Building a Strand-Pairing Interface on a RidA Family Protein

The target is a RidA family protein from a Verrucomicrobiota bacterium, and the binder is a minibinder of 82 residues. RidA proteins are best known for breaking down reactive enamine and imine intermediates. Every structure and every outcome described here was computed; nothing was measured in an assay.

Target sequence: MYTNRSSAEEIWGQQARQALRNVQTAIEAAGGTLADIVALRIYMVNYKPEQADAVVSALREFFPEDGRPASTWIGVSTLAVSNFLIEIEATAVLE

Starting binder sequence: RHRFRRFRLESLELDRRRGTLRATLKVVDDDDDDDDDDEDVPLVPPAPGAPENPEDAENRRYAITLRINAQGDIQALSGAYV

Predicted structure:
């Protein structure tokens, strides 16, 4: 099945990257870094495997190489803010 | 007429000596009838297991969990010594 890769993946990628950026900003304000993140939960509206590449690409931008935290990907039917497709829950352990 | 209120995270500050995690939130009102940037600073209670001596708190690890979307709407925020 052919999909319009540029529009669908742009939306998922844009939301994933911005959510990760918001996580980064919050952790840094508290005195940590992205390297302190030990776990992620990624909530995705109506998740299908076709969206995985956009989310993986976003994770690679923020967690290079072998420093990627353990992540759990969770499909949901909707989120509290219904205009959005992704919420990221991050747990950081600050030393 | 009541609305779903959203809270957008503006800043976060950890005081490890007291174990307090303090957030500044922007209240987002969908009606837009009042350009009101109400900033609430919710009190996150002192983390369980805090050391008796505040100077020892800086030697303890502290865990922060937050759940957030691309617009900065926050759905969860917590902290604890570990």
């Amino acid at each position: 099945m052919y999909t319009n890769r540029s529009s669908a993946e742009e939306i998922w990628g844009q939301q994933a990257r911005q959510a990760l950026r918001n996580v980064q900003t919050a952790i840094e304000a508290a005195g940590g870094t992205l390297a302190d993140i030990v776990a992620l939960r990624i909530y995705m509206v109506n998740y299908k495997p076709e969206q995985a590449d956009a989310v993986v690409s976003a994770l690679r931008e923020f967690f290079p190489e072998d420093g990627r935290p353990a992540s759990t990907w969770i499909g949901v039917s909707t989120l509290a803010v219904s205009n959005f497709l992704i919420e990221i829950e991050a747990t950081a352990v600050l030393e | 007429r009541h609305r779903f209120r959203r809270f957008r995270l503006e800043s976060l500050e950890l005081d490890r000596r007291r174990g307090t995690l303090r957030a500044t939130l922007k209240v987002v009102d969908d009606d837009d009838d009042d350009d009101d940037d109400d900033e609430d600073v919710p009190l996150v209670p002192p983390a369980p297991g805090a050391p008796e001596n505040p100077e020892d708190a800086e030697n303890r690890r502290y865990a922060i969990t937050l759940r957030i979307n691309a617009q900065g709407d926050i759905q969860a925020l917590s902290g604890a010594y570990v």

The site poses a mixed chemical problem. One part is a target strand, I86 to L94, whose backbone can pair with a strand from a binder. Beside it lies a greasy helix face built from V23, A26, I27 and A30, which calls for nonpolar side chains of the right size. Around these sit acidic residues, E87, E89 and E95, which invite positive charge, and a rim formed by Q15, Q18, N22 and F84. A binder must satisfy all of these at once.

The starting design met the target strand with its own fourth strand. Binder residues Y62, I64, L66 and I68 formed backbone hydrogen bonds with target residues L94, A92, A90 and I88. L12, L14 and L66 covered the greasy helix face, R61 and R67 made salt bridges with E95 and E87, and the loop residues N69 and A70 bonded through their backbones to N22. This design was the first baseline.

1. The first variant carried I74L, Q75S and A76Y, at the end of a binder loop and the start of its fifth strand. Its predicted binding was stronger than the baseline's, and all three swaps were carried forward. Q75 had only grazed A80, V81 and E87 on the target, whereas S75 made a hydrogen bond to E87. Neither residue 74 nor residue 76 had a steady target contact before or after. Elsewhere, binder R67 moved its salt bridge from E87 to E89. The new hydrogen bond may have helped, since a small polar side chain suits an acidic neighbor, but the three swaps were not tested apart.

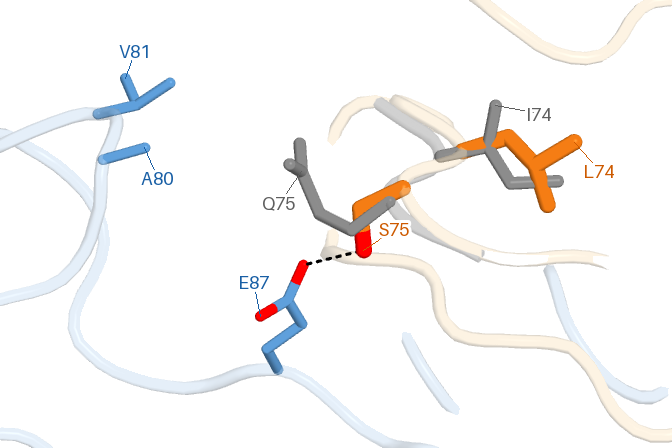
Close-up of I74L and Q75S, with the old side chains in gray, the new ones in orange and target residues A80, V81 and E87 in blue. Throughout, dashed lines are the polar contacts of just the one model drawn; a bond that most other predictions lack is treated as absent in the text.

2. The next variant combined I64Y, in the middle of the pairing strand, with G72A in the loop that follows. By the model it was far less likely to bind, and the baseline stood. I64 had paired with the backbone of target A92 and rested its side chain against L94, while G72 had merely brushed N22. With both swaps in place the model found no arrangement it could trust, so there are no new contacts to read. Tyrosine is larger and more polar than isoleucine, which may suit this greasy spot poorly, though G72A shares the uncertainty.

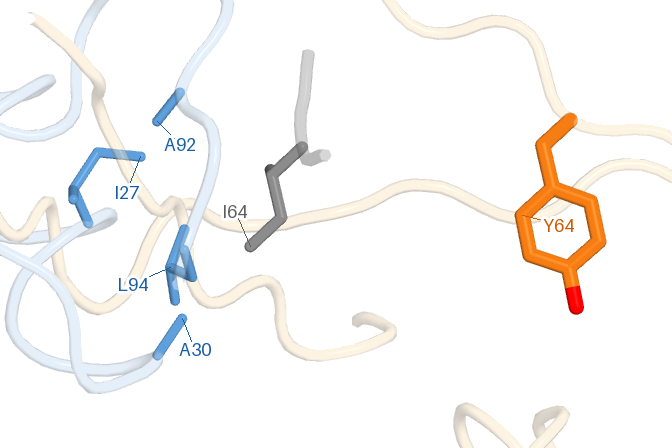
Close-up of I64Y, laid onto the earlier design's pose, with target residues I27, A30, A92 and L94.

3. Here L14I, in the binder's first strand, came with N69D, in the loop after the pairing strand. Predicted affinity fell sharply, and neither swap was kept. I14 still lay against target A30, as L14 had. D69 kept the backbone hydrogen bond to N22 but now sat close to E87, and binder L66 lost its contact with I27. Two negative charges near each other repel, so D69 is a plausible source of the loss, although L14I was not tested alone.

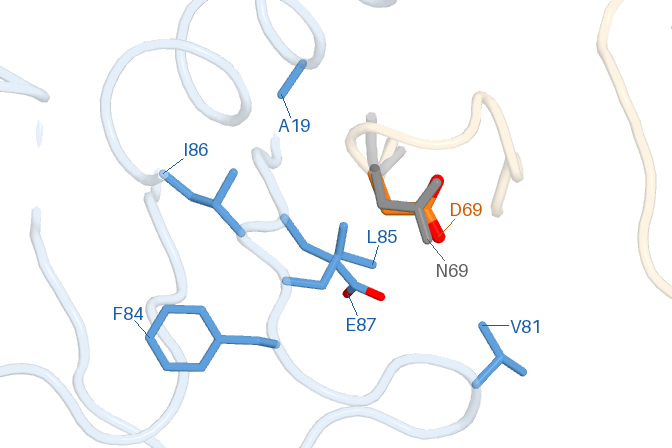
Close-up of N69D, with target residues including A19, F84, I86 and E87.

4. This variant paired L66V, in the pairing strand, with A70G, in the loop beyond it. The modelled interaction got weaker, and the baseline was unchanged. L66 had covered A26 and I27 on the target helix; V66 kept its backbone bond with A90 but touched V23 instead. A70 had rested against Q15 and Q18, contacts that G70 gave up, and its backbone bond shifted from N22 to I86. Both replacements are smaller than the originals, so lost coverage is a reasonable inference, with no way to divide it between them.

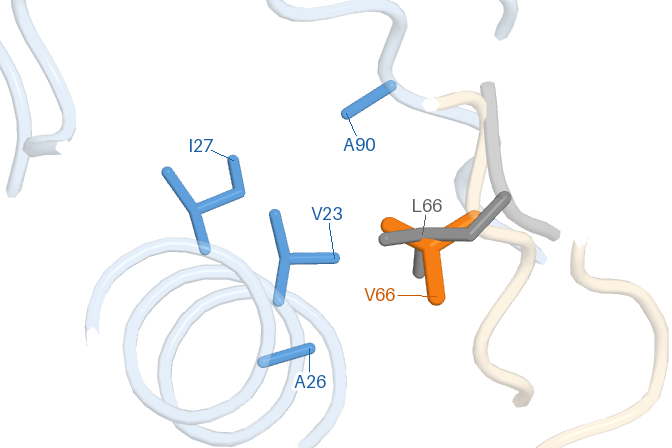
Close-up of L66V, with target residues V23, A26, I27 and A90.

5. Three swaps arrived together: I64L and L66F in the pairing strand, and A70T in the loop. The variant was inferior by the score, and all three were dropped. L64 kept its backbone bond with A92 but no longer reached L94. F66 stayed against A26 and added V23 and A90, but let go of I27. T70 held the same contacts as A70. Phenylalanine's bulk may fit the helix face less neatly than leucine, but the lost contact at residue 64 is an equally open explanation.

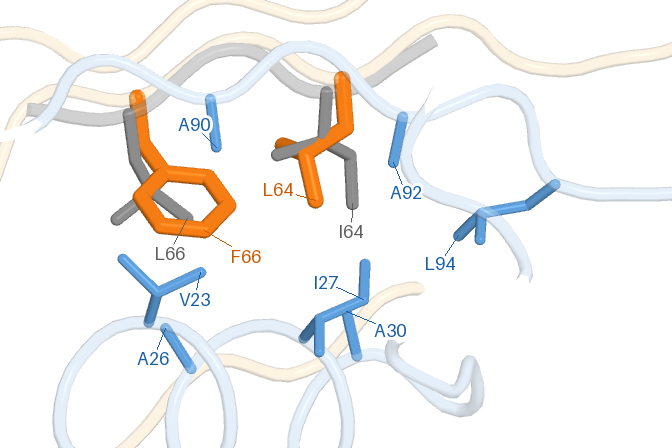
Close-up of I64L and L66F, with target residues including A26, I27, A92 and L94.

6. K26R, in the binder's second strand, was joined by E55D, in its helix. Predicted binding was essentially level with the baseline, which was retained. None of the four side chains, old or new, had a steady contact with the target. Each swap also preserved its charge, so little change at the interface would be expected.

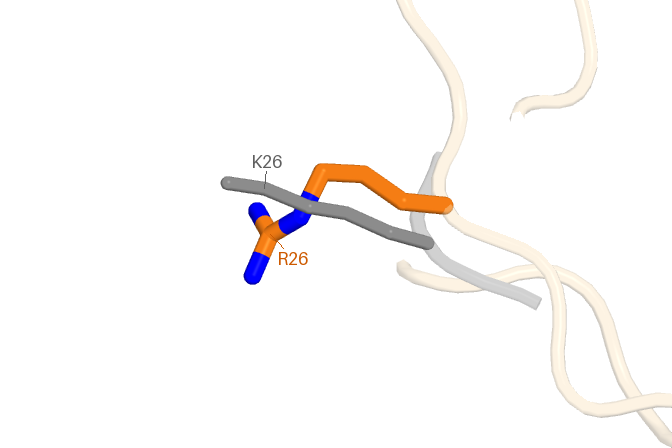
Close-up of K26R, with no target residue near enough to be drawn.

7. The swaps in this variant were E13K, in the first strand, and Q71V, in the loop after the pairing strand. By the model it was about as likely to bind as the baseline, and neither swap was adopted. Residue 13 had no steady target contact as glutamate or as lysine. Q71 had rested against target F84, and V71 did the same. F84 offers a nonpolar, aromatic surface, which may be why valine could stand in for glutamine there.

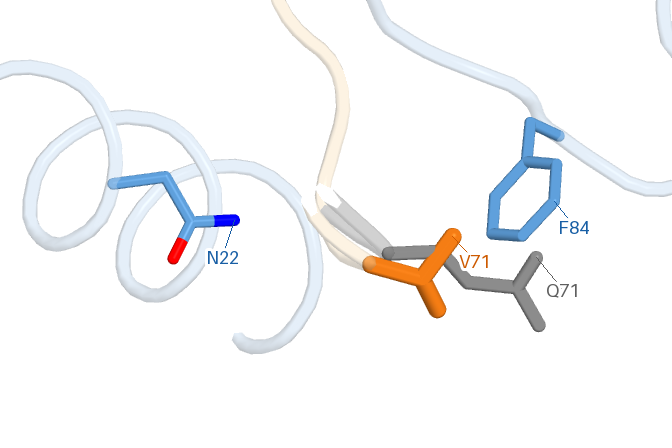
Close-up of Q71V, with target residues N22 and F84.

8. A63V, in the pairing strand, was tried with L74I, which restored the isoleucine that residue 74 had at the start. The variant's predicted affinity was lower, so A63 and L74 stayed. A63 had grazed A92 and V93 on the target; V63 grazed those two and T91. Residue 74 made no steady contact in either form. These contacts do not explain the drop.

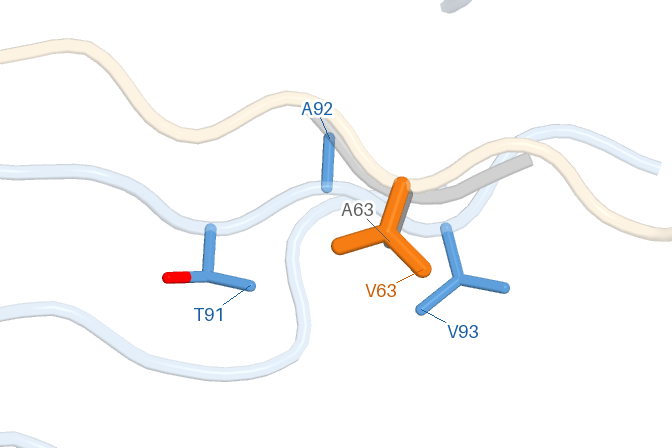
Close-up of A63V, with target residues T91, A92 and V93.

9. L12Y, in the first strand, was combined with I64V, in the pairing strand. The modelled interaction became much weaker, and the baseline carried on. L12 had lain against A26 and A30; Y12 kept A30 but exchanged A26 for A29. V64 held both the backbone bond with A92 and the contact with L94. Binder L66 also lost its hold on I27. Tyrosine is larger and more polar than leucine, which may disturb this tightly covered alanine surface, though I64V cannot be cleared.

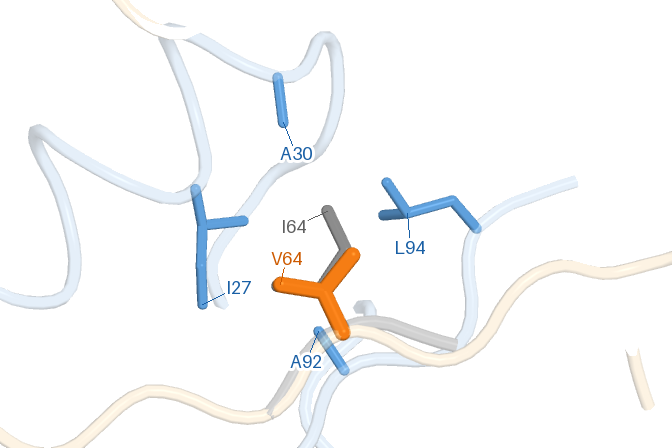
Close-up of I64V, with target residues I27, A30, A92 and L94.

10. Two neighbors in the pairing strand changed here: L66N and R67M. By the score this variant was far inferior, and neither swap went forward. L66 had covered A26 and I27, while R67 had lain against Y43, E87 and E89 and made a salt bridge with E89. The model gave no dependable placement for the new pair. The swaps put a polar amide where the helix face is greasy and removed a positive charge from an acidic patch; either mismatch could account for the loss.

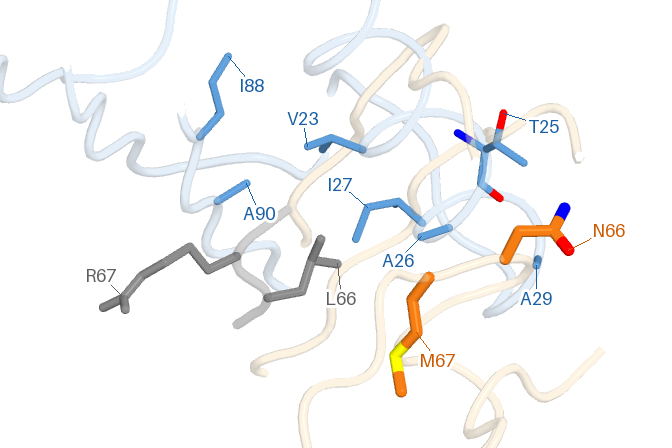
Close-up of L66N and R67M, laid onto the earlier design's pose, with target residues including A26, I27, I88 and A90.

11. N69H, in the loop, was tested with S75R, in the fifth strand. Predicted binding was far weaker, leaving N69 and S75 in place. N69 had made its backbone bond to N22, and S75 its hydrogen bond to E87. With the swaps, the modelled complex was too uncertain for contacts to be read. Charge alone would have favored arginine near E87, so it does not explain the result; both new side chains are larger than the old, and crowding is one possibility.

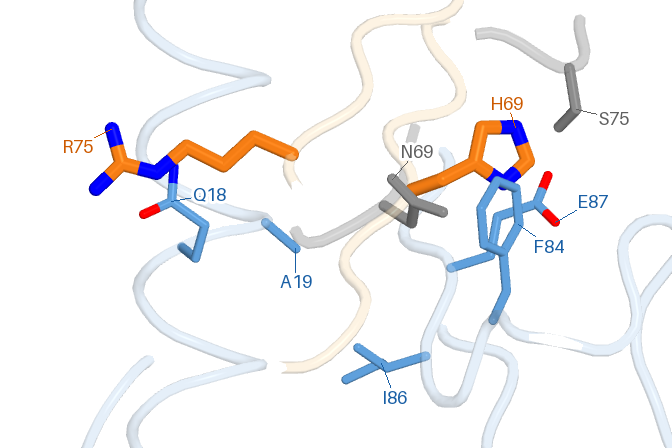
Close-up of N69H and S75R, with target residues including Q18, F84, I86 and E87.

12. This variant joined I64A, in the pairing strand, to N69S, in the loop. It was less likely to bind, by the model, and the baseline kept both original residues. A64 retained the backbone bond with A92 but lost the contact with L94. S69 kept its backbone bond to N22 and also rested against F84 and E87. Binder L66 lost I27, while L12 and L14 gained contacts with A30 and L94. Alanine is probably too small to cover L94 as isoleucine did, but N69S was not separated from it.

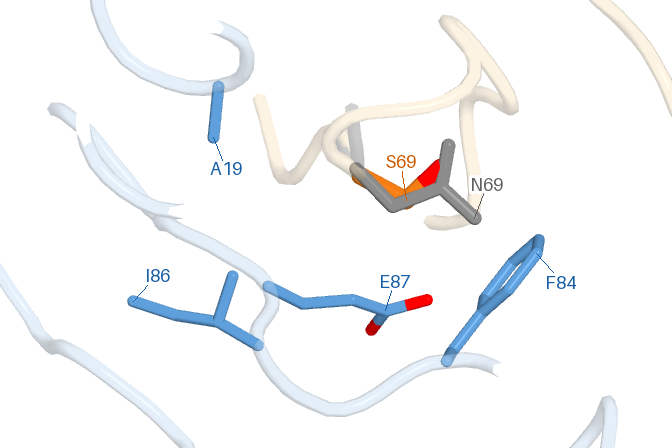
Close-up of N69S, with target residues A19, F84, I86 and E87.

13. T20V, in the second strand, came with Y62V, at the start of the pairing strand. The result was superior by the score, and both swaps entered the baseline. Residue 20 had no steady target contact before or after. V62 made the same backbone bond with L94 that Y62 had made, and binder L14 lost its contact with A30. The contacts therefore do not explain the gain, and which swap mattered is unknown.

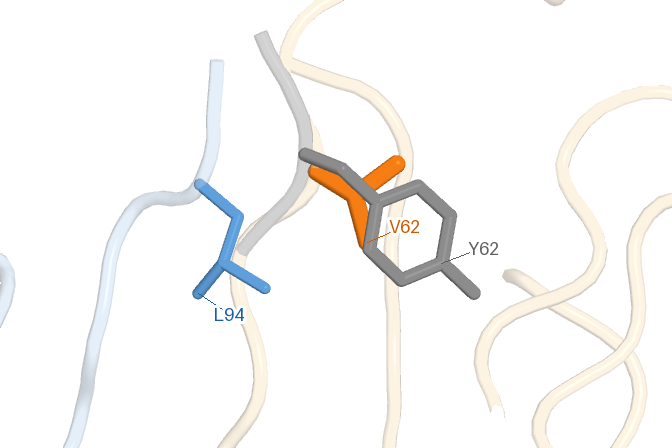
Close-up of Y62V, with target residue L94.

14. V62Y returned tyrosine to the start of the pairing strand, alongside Q71R in the loop. Predicted affinity dropped, and V62 and Q71 were retained. Y62 kept the backbone bond with L94, and R71 rested against F84 just as Q71 had. Nothing in these contacts accounts for the loss. It agrees with the previous variant in favoring valine at residue 62, but Q71R may have contributed.

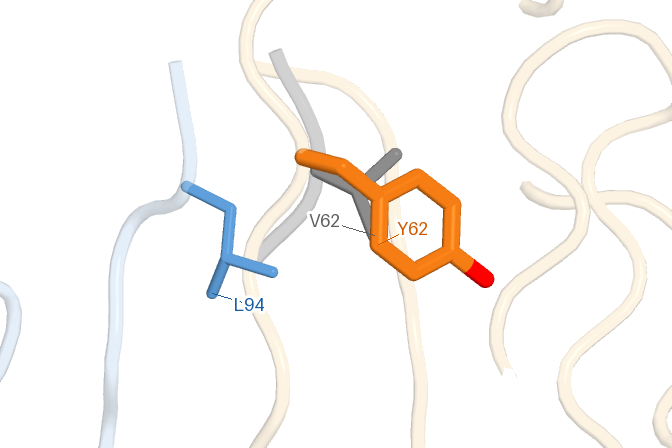
Close-up of V62Y, with target residue L94.

15. Two swaps in the pairing strand were made together, V62W and I64V. The variant was much less likely to bind, by the model, and the baseline held. W62 preserved the backbone bond with L94; V64 preserved both its bond with A92 and its contact with L94. The listed contacts were thus unchanged and leave the loss unexplained. Tryptophan's bulk at residue 62 is a possible cause, but not an isolated one.

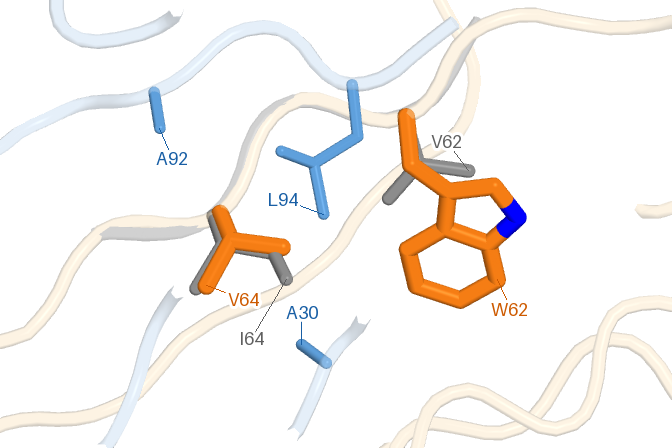
Close-up of V62W and I64V, with target residues A30, A92 and L94.

16. R16Y, in a loop after the first strand, was combined with V62I and N69E. The modelled interaction weakened greatly, and none of the three was kept. R16 had used its side chain to bond to the backbone of E95, V62 had paired with L94, and N69 had bonded to N22 while resting against F84. No trustworthy pose emerged for the variant. Two of the swaps are poor matches for charge: R16Y removes a positive group near acidic E95, and N69E adds a negative one near E87.

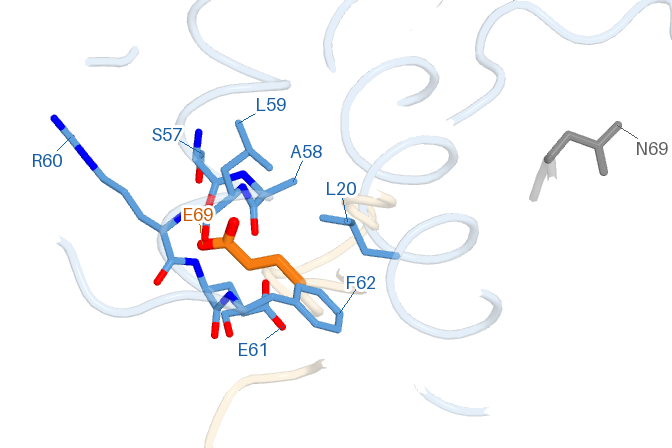
Close-up of N69E, laid onto the earlier design's pose, with target residues including L20, L59, R60 and F62.

17. P45I, in the third strand, was paired with R60S, in the loop leading into the pairing strand. Predicted binding was stronger again, and both swaps joined the baseline. Residue 45 had no steady target contact in either form. R60 had none either, and S60 only grazed L94. So slight a contact hardly explains the gain, and the two swaps were not tested separately.

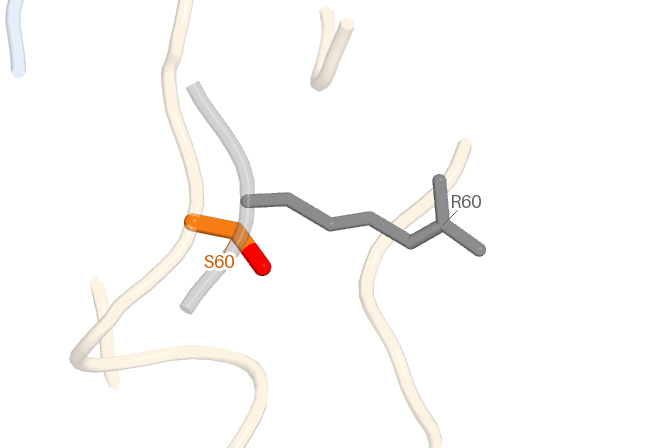
Close-up of R60S, with no target residue near enough to be drawn.

This last variant was the overall best, and its predicted binding was far stronger than the starting design's. It carries T20V, P45I, R60S, Y62V, I74L, Q75S and A76Y.

Final binder sequence: RHRFRRFRLESLELDRRRGVLRATLKVVDDDDDDDDDDEDVPLVIPAPGAPENPEDAENSRVAITLRINAQGDLSYLSGAYV

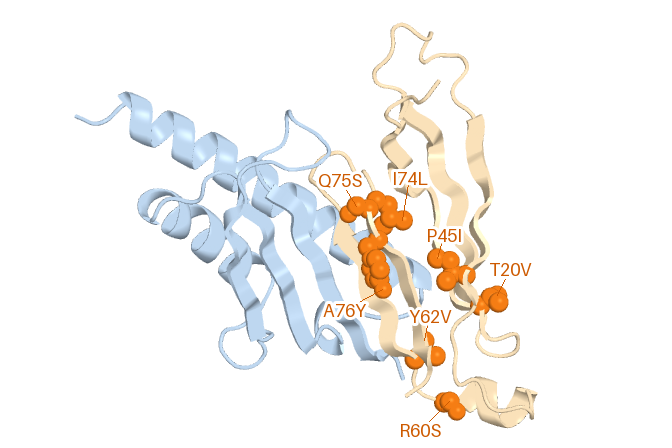
The whole final complex, with the target in pale blue, the binder in pale orange and the side chains that differ from the start as orange spheres.

What this target wants from a binder, as far as the predictions show, is a well-paired strand with closely fitted side chains. Binder residues 62, 64, 66 and 68 carry that pairing, but keeping the backbone bonds was not enough, since several weaker variants kept them. The model favors isoleucine at 64, against L94: tyrosine, leucine, valine and alanine all appeared only in weaker variants, though always with other swaps. It favors leucine at 66, against A26 and I27, where valine, phenylalanine and asparagine fared no better. At 62 valine looks preferable to tyrosine, tryptophan or isoleucine, again without a clean test.

On the helix face, L12 is worth keeping, as its one replacement, tyrosine, came with a large predicted loss. Near the acidic residues, the predictions favor keeping R67 beside E87 and E89 and R16 at E95, and a small polar serine at 75 beside E87. Asparagine is the safest choice at 69; aspartate, glutamate, histidine and serine all came in losing combinations, and an added negative charge near E87 is the most understandable hazard. A70, against Q15, Q18 and F84, is also best left alone. Residue 71 seems more tolerant, since valine matched glutamine against F84.

The things to avoid are polar groups on the greasy helix face, extra negative charge near the glutamates, and changes of size in the pairing strand. Some predicted gains came with swaps that barely met the target, so contacts alone do not tell the whole story.